The starting design is an antibody Fv set against a DUF961 domain-containing protein from Bacilli.

Target: MKYKLNLNNLLSTATEPTTKFIYENGEKTEKISGYAYRLLDLEFGEPVIVVLPKLKEIPVSTYVNVVNAIGTPYKNQNGAVLMSIKADDIRKAN

Starting design: VH: EVQLVQSGAEVKKPGASVKVSCKASGYTFTGHFIHWVRQAPGQGLEWIGGIYPSVGVTVYRRKFQGRVTMTADTSTSTVYMELSSLRSEDTAVYYCARLETATGEHVWGQGTLVTVSS VL: DVQVTQSPSSLSASVGDRVTITCRSSQSSPSELYPSTLSWYLHKPGKAPQLLIYEASNRASGVPDRFSGSGSGTDFTLTISSLQPEDFATYYCMQPQRGRRTFGQGTKVEIK

Predicted complex (target, then binder):
Amino acid sequence: MKYKLNLNNLLSTATEPTTKFIYENGEKTEKISGYAYRLLDLEFGEPVIVVLPKLKEIPVSTYVNVVNAIGTPYKNQNGAVLMSIKADDIRKAN
Amino acid sequence: EVQLVQSGAEVKKPGASVKVSCKASGYTFTGHFIHWVRQAPGQGLEWIGGIYPSVGVTVYRRKFQGRVTMTADTSTSTVYMELSSLRSEDTAVYYCARLETATGEHVWGQGTLVTVSS
Amino acid sequence: DVQVTQSPSSLSASVGDRVTITCRSSQSSPSELYPSTLSWYLHKPGKAPQLLIYEASNRASGVPDRFSGSGSGTDFTLTISSLQPEDFATYYCMQPQRGRRTFGQGTKVEIK
């Protein structure tokens, strides 16, 4: 199930984006599925990880809006339910 | 390995100030909040405040507003908590911590005993 | 400020007992992105607190299956299904909100 998310006025961090790869049959391929960016929700004091399809340079410590964010719940290897967030873009907020 | 290493124990008189340091390693320092939590003898955990180092945004518990100052030095990956106008009830072990509840990622410093006695 | 109240403040139990600790928050969890933000910690004298449960029901890495969390909104529960000797400690719930972190007053679990 997918959820449309409104993610505005997040703060960009100095953390380098992480390249995400496509896995087939439990094996990592050379195909790139996206680039994960660590943003910060200052109102909540928690990170928000957003995956873009293409690598984009985002100035650090800059307020941004996330364009067309879609969340998909998933379970990690420890059984924890987390949210995978994919978006079209991350743009500087005014 | 993500680590938070705090400065050593302090003994202070009432009315003085104390400044406790917390040096971070093993992660991108400016990408995470650092929180301060204390435990007085026989008492529970008490959140004091937090800081986001890259822009210096701080949030303090109202009880400590006006007496606490949190700062960061990004060149040394160190945060500081200064508590002024010390009282005997400020005697506690002070912890710095990452408290990221959304990811389940947590790290606590080893604690710094601050003793306030006349 | 958010008020967070635990119950009971202390309890006595034997190895093998089922233990239930409750936590009530004055405000519900704030957003659909963070729908159940309450965490549970274990704390022993002389050691830093240890995260047990995050987002109400998710066990932290390395936490045994006997620990489980449940609840939503303002009411949350930590359950230890079969208490072990290493579980005698003080337990805290914690709720984040607006950059803040509020701990409950603690529940001391003592050997009977």

Numbering is sequential along each chain; binder residues are marked VH or VL, and all others are the target's. The VL loops gather around Glu43 and Phe44, the VH loops cover Leu11, Arg38 and Leu40, and both chains reach Glu46.

The structures and effects on binding come from a prediction model, so they are presumably sensible estimates, but none is measured. Each candidate is made from, and compared with, the best design so far, called the reference.

## Candidate 1: VL R98K

VL Arg98 holds Glu43 through a salt bridge and a hydrogen bond between backbones. What does lysine do here?

Prediction: Binding is about as likely as before, and the reference stays. VL Lys98 only grazes Glu43 and Phe44, suggesting that those bonds are dispensable in this setting.

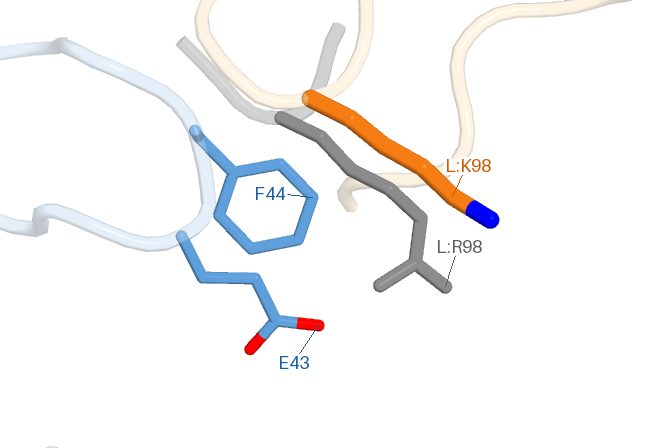
VL R98K beside Glu43 and Phe44, with the old side chain gray, the new one orange and target residues blue. In every panel, a dashed line is a polar contact in that particular model; the discussion ignores those that don't recur across predictions.

## Candidate 2: VL P96N

VL Pro96 rests against Phe44. How does a polar asparagine compare?

Prediction: This candidate is far more likely to bind and becomes the reference. VL Asn96 hydrogen-bonds to Glu46 and the Phe44 backbone, which VL Arg101 now also engages. The amide probably satisfies polar groups that proline cannot.

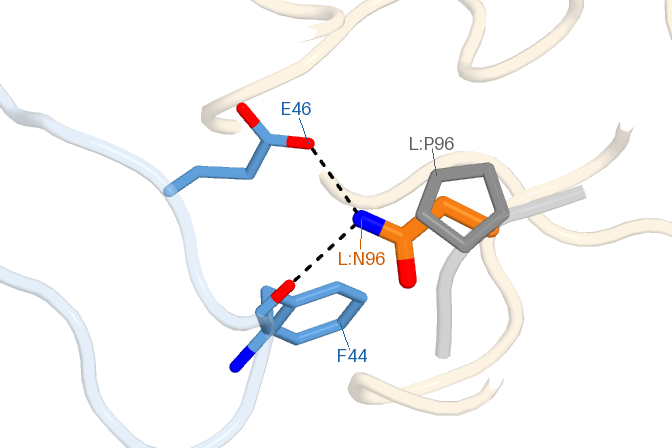
VL P96N with Phe44 and Glu46.

## Candidate 3: VL Y34N

VL Tyr34 hydrogen-bonds to Asp41 and lies against Phe44 and Glu46. What follows from asparagine?

Prediction: The model finds binding less likely, so tyrosine stays. VL Asn34 touches only Phe44, the pose shifts, and VH His32 leaves Arg38. The shorter side chain seems unable to span the same surface.

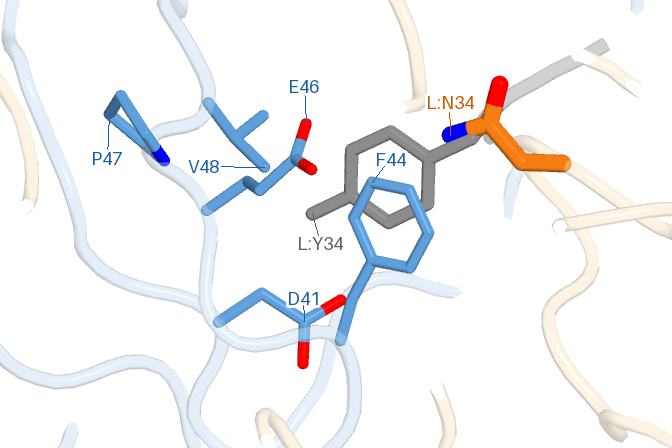
VL Y34N near Asp41, Phe44 and Glu46.

## Candidate 4: VL L33I

VL Leu33 contacts Leu7 on a target strand. Does moving its branch point matter?

Prediction: The likelihood of binding is essentially unchanged, and leucine remains. VL Ile33 reaches Leu7 and Val48, while hydrogen bonds are traded elsewhere. This hydrophobic patch apparently accepts either shape.

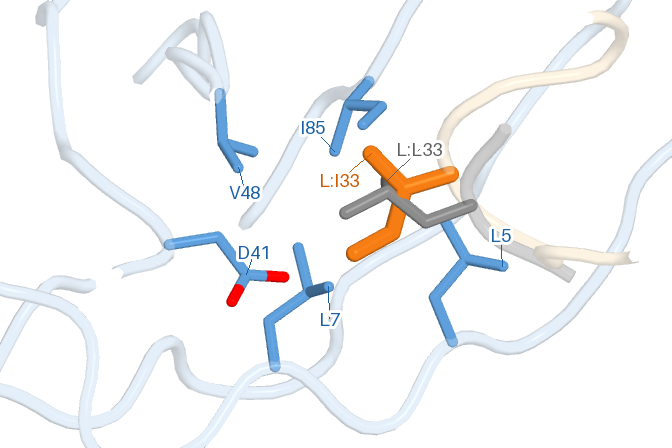
VL L33I among Leu5, Leu7, Val48 and Ile85.

## Candidate 5: VL Q97G

VL Gln97, in CDR-L3, makes no lasting target contact. What happens without its side chain?

Prediction: Binding becomes more likely, and the change is carried forward. VL Gly97 merely brushes Glu43 and Phe44, but the Fv resettles: VH Tyr52 bonds to Arg38, VH Val55 meets Thr13 and VH Val57 meets Leu11, while VH His32 releases Arg38. Glycine's flexibility may permit this new seating.

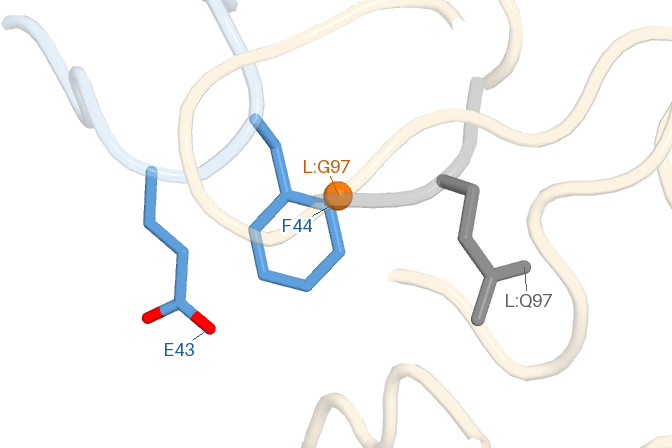
VL Q97G beside Glu43 and Phe44.

## Candidate 6: VL Y34N

In the current pose, VL Tyr34 leans on Phe44 and Glu46. How does asparagine fare in this setting?

Prediction: It leaves the design far less likely to bind and is dropped. VL Asn34 hardly reaches Phe44, and VH contacts with Leu11, Thr13 and Leu82 disappear. The ring plausibly steadies both chains on the target.

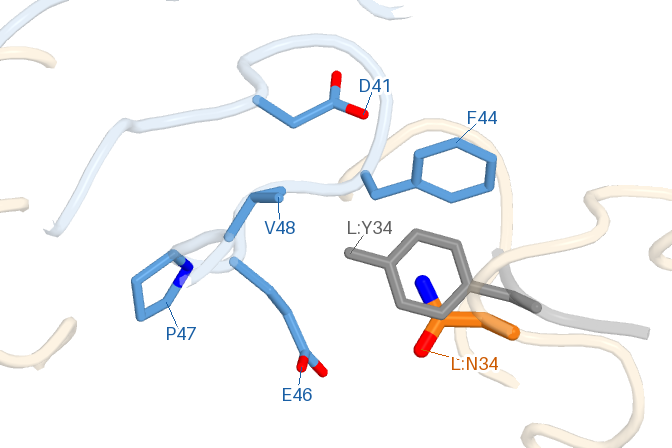
VL Y34N with Phe44, Glu46 and their neighbours.

## Candidate 7: VL R101W

VL Arg101 forms a salt bridge with Glu46 and a hydrogen bond to the Phe44 backbone. What does tryptophan bring?

Prediction: Binding is far less likely, and the reference holds. The model settles on no reliable pose, so new contacts cannot be read. Lost charge pairing and added bulk are both possible causes.

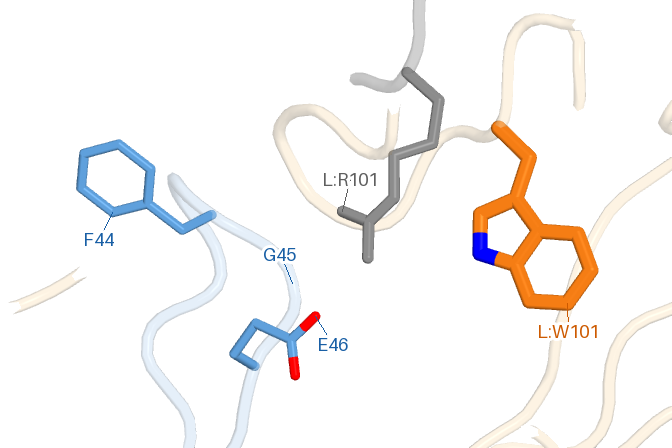
VL R101W near Phe44, Gly45 and Glu46.

## Candidate 8: VH E105T + VL G99L

VH Glu105 lightly touches Asn78, and VL Gly99 bonds backbone to backbone with Glu43. What do threonine and leucine do together?

Prediction: The pair makes binding far less likely and is set aside. No trustworthy pose emerges. Leucine may crowd the loop against Glu43, but the two effects cannot be separated.

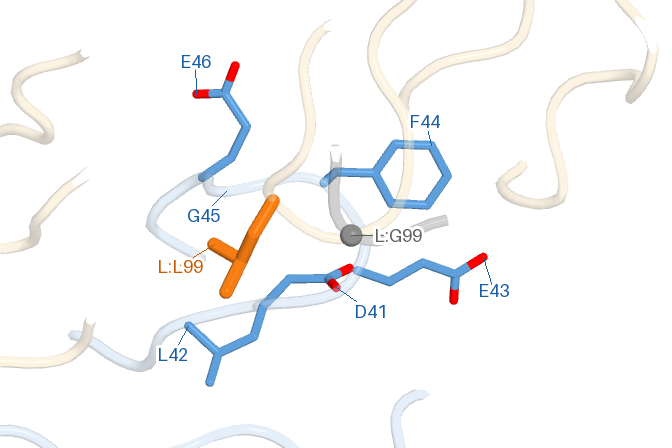
VL G99L, laid onto the reference pose, beside the stretch from Asp41 to Glu46.

## Candidate 9: VL R98H + R101S

VL Arg98 bonds to the Glu43 backbone, while VL Arg101 engages Phe44 and Glu46. What if histidine and serine take their places?

Prediction: By the model, this candidate is far less likely to bind, so both arginines stay. VL His98 keeps a hydrogen bond to Glu43, but VL Ser101 has no stable partner. Given candidates 1 and 7, losing VL Arg101 is the likelier cause.

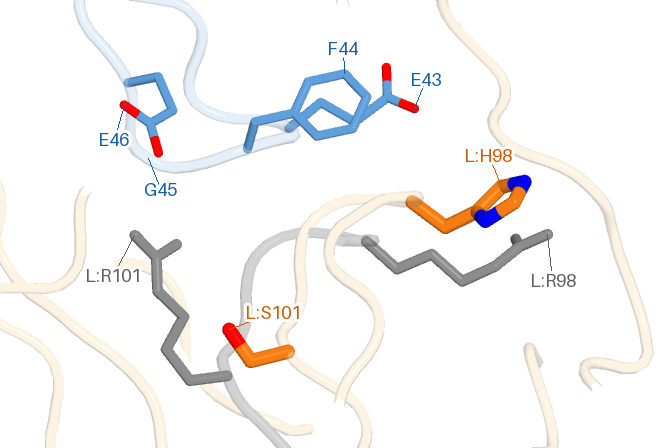
VL R98H + R101S with Glu43, Phe44, Gly45 and Glu46.

## Candidate 10: VH G31E + VL G99E

Both glycines bond through their backbones, VH Gly31 to Arg38 and VL Gly99 to Glu43. What comes of two glutamates?

Prediction: The likelihood of binding falls, and the reference stands. VH Glu31 adds a salt bridge to Arg38, but VL Glu99 loses contact and VL Arg98 trades its backbone bond to Glu43 for a salt bridge. Disturbing that backbone pairing, with an acid near an acid, probably outweighs any gain.

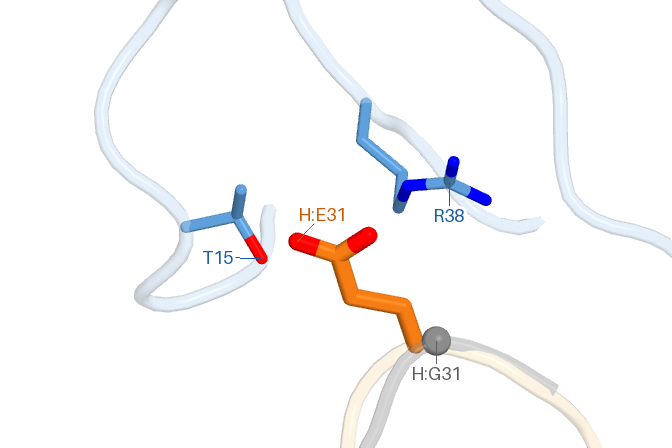
VH G31E beside Thr15 and Arg38.

## Candidate 11: VH F33K

VH Phe33, in CDR-H1, lies over Gly45 and Glu46. How does lysine do near this acidic residue?

Prediction: The design is far less likely to bind, and phenylalanine is kept. The pose is too uncertain to interpret, though a flexible, charged chain presumably replaces the ring's flat packing poorly.

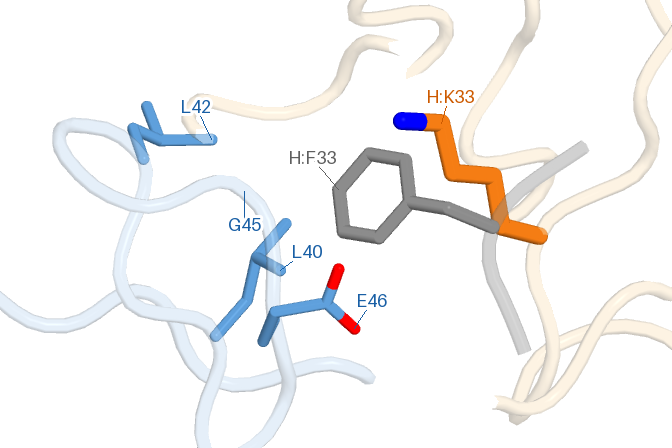
VH F33K among Leu40, Leu42, Gly45 and Glu46.

## Candidate 12: VH V57M

VH Val57, in CDR-H2, sits against Leu11 and Leu42. What is the effect of a longer hydrophobic side chain?

Prediction: Methionine makes binding less likely and is not retained. VH Met57 touches only Leu42, and the pose moves, separating VH Tyr52 from Arg38 and VH Val55 from Thr13. Compact valine seems to fit the space better.

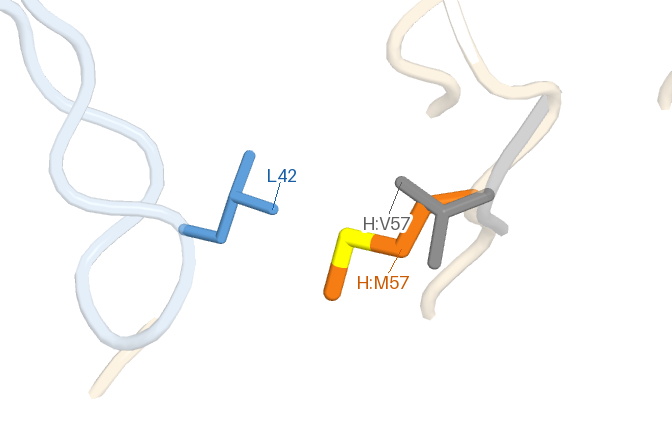
VH V57M beside Leu42, with the old binder laid onto the new pose.

## Candidate 13: VL S31T + G97D

VL Ser31 contacts Phe44, and VL Gly97 skims Glu43 and Phe44. How do threonine and aspartate compare?

Prediction: Binding is less likely than for the reference, which remains. VL Thr31 still meets Phe44, while VL Asp97 finds no steady partner. The VH contacts gained in candidate 5 vanish as the pose shifts, which points to the lost glycine without isolating it.

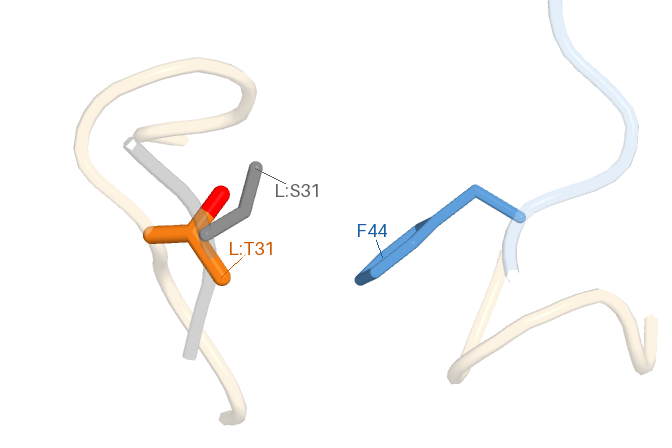
VL S31T next to Phe44.

## Candidate 14: VH G31E + E100R

VH Gly31 offers Arg38 a backbone hydrogen bond, and VH Glu100 scarcely reaches Glu46. What results from glutamate at the first and arginine at the second?

Prediction: This candidate is more likely to bind and becomes the reference. VH Glu31 lies along Arg38 in a salt bridge, and VH Phe33 and VH Tyr52 gain contact with Pro47. VH Arg100 only grazes Glu46. Better charge matching at either site may contribute.

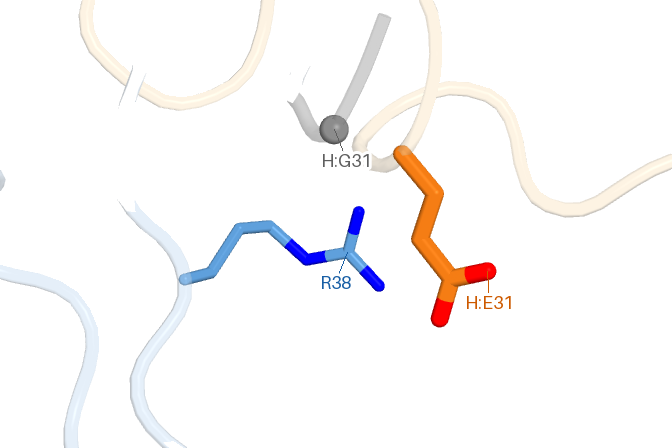
VH G31E with Arg38.

## Candidate 15: VH E31G + VL E32L

VH Glu31 pairs with Arg38, while VL Glu32 touches Asn6 and bonds to its backbone. What happens with glycine and leucine?

Prediction: The model rates binding less likely, and neither change is kept. VH Gly31 returns to a backbone bond with Arg38, and VL Leu32 rests on Leu5 instead of Asn6. Either lost polar interaction could explain the decline.

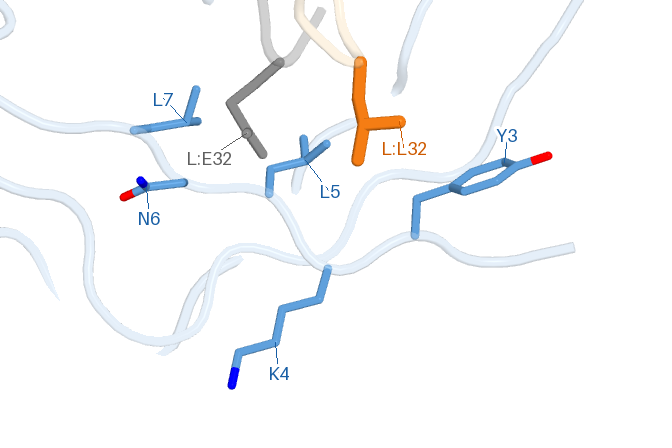
VL E32L near Lys4, Leu5, Asn6 and Leu7.

## What this target wants

The best design is candidate 14, carrying VH G31E + E100R and VL P96N + Q97G. By the model, it is far more likely to bind than the start, and its interface is predicted with confidence.

Final design: VH: EVQLVQSGAEVKKPGASVKVSCKASGYTFTEHFIHWVRQAPGQGLEWIGGIYPSVGVTVYRRKFQGRVTMTADTSTSTVYMELSSLRSEDTAVYYCARLRTATGEHVWGQGTLVTVSS VL: DVQVTQSPSSLSASVGDRVTITCRSSQSSPSELYPSTLSWYLHKPGKAPQLLIYEASNRASGVPDRFSGSGSGTDFTLTISSLQPEDFATYYCMQNGRGRRTFGQGTKVEIK

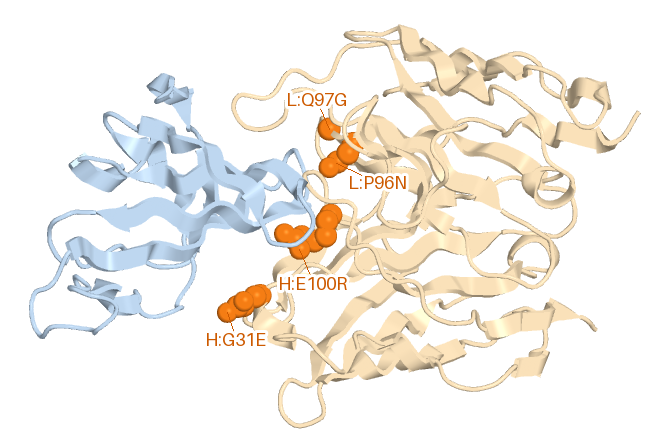
The final complex, with the target pale blue, the binder pale orange and side chains that differ from the start as orange spheres.

The predictions favor a binder centred on Glu43 through Glu46. That stretch suits a hydrogen-bonding amide at VL Asn96, a long positive side chain at VL Arg101, and aromatic rings at VL Tyr34 and VH Phe33. VL Gly97, and probably VL Gly99, seem to let CDR-L3 settle against it.

Around this centre, they favor compact VH Val57 on the leucine patch and accept leucine or isoleucine at VL position 33. Acidic VH Glu31 facing Arg38 is favored in combination with VH Arg100. They argue against shrinking or charging the aromatic positions as tried here, replacing VL Arg101, lengthening VH Val57 or, less certainly, adding side chains to the CDR-L3 glycines.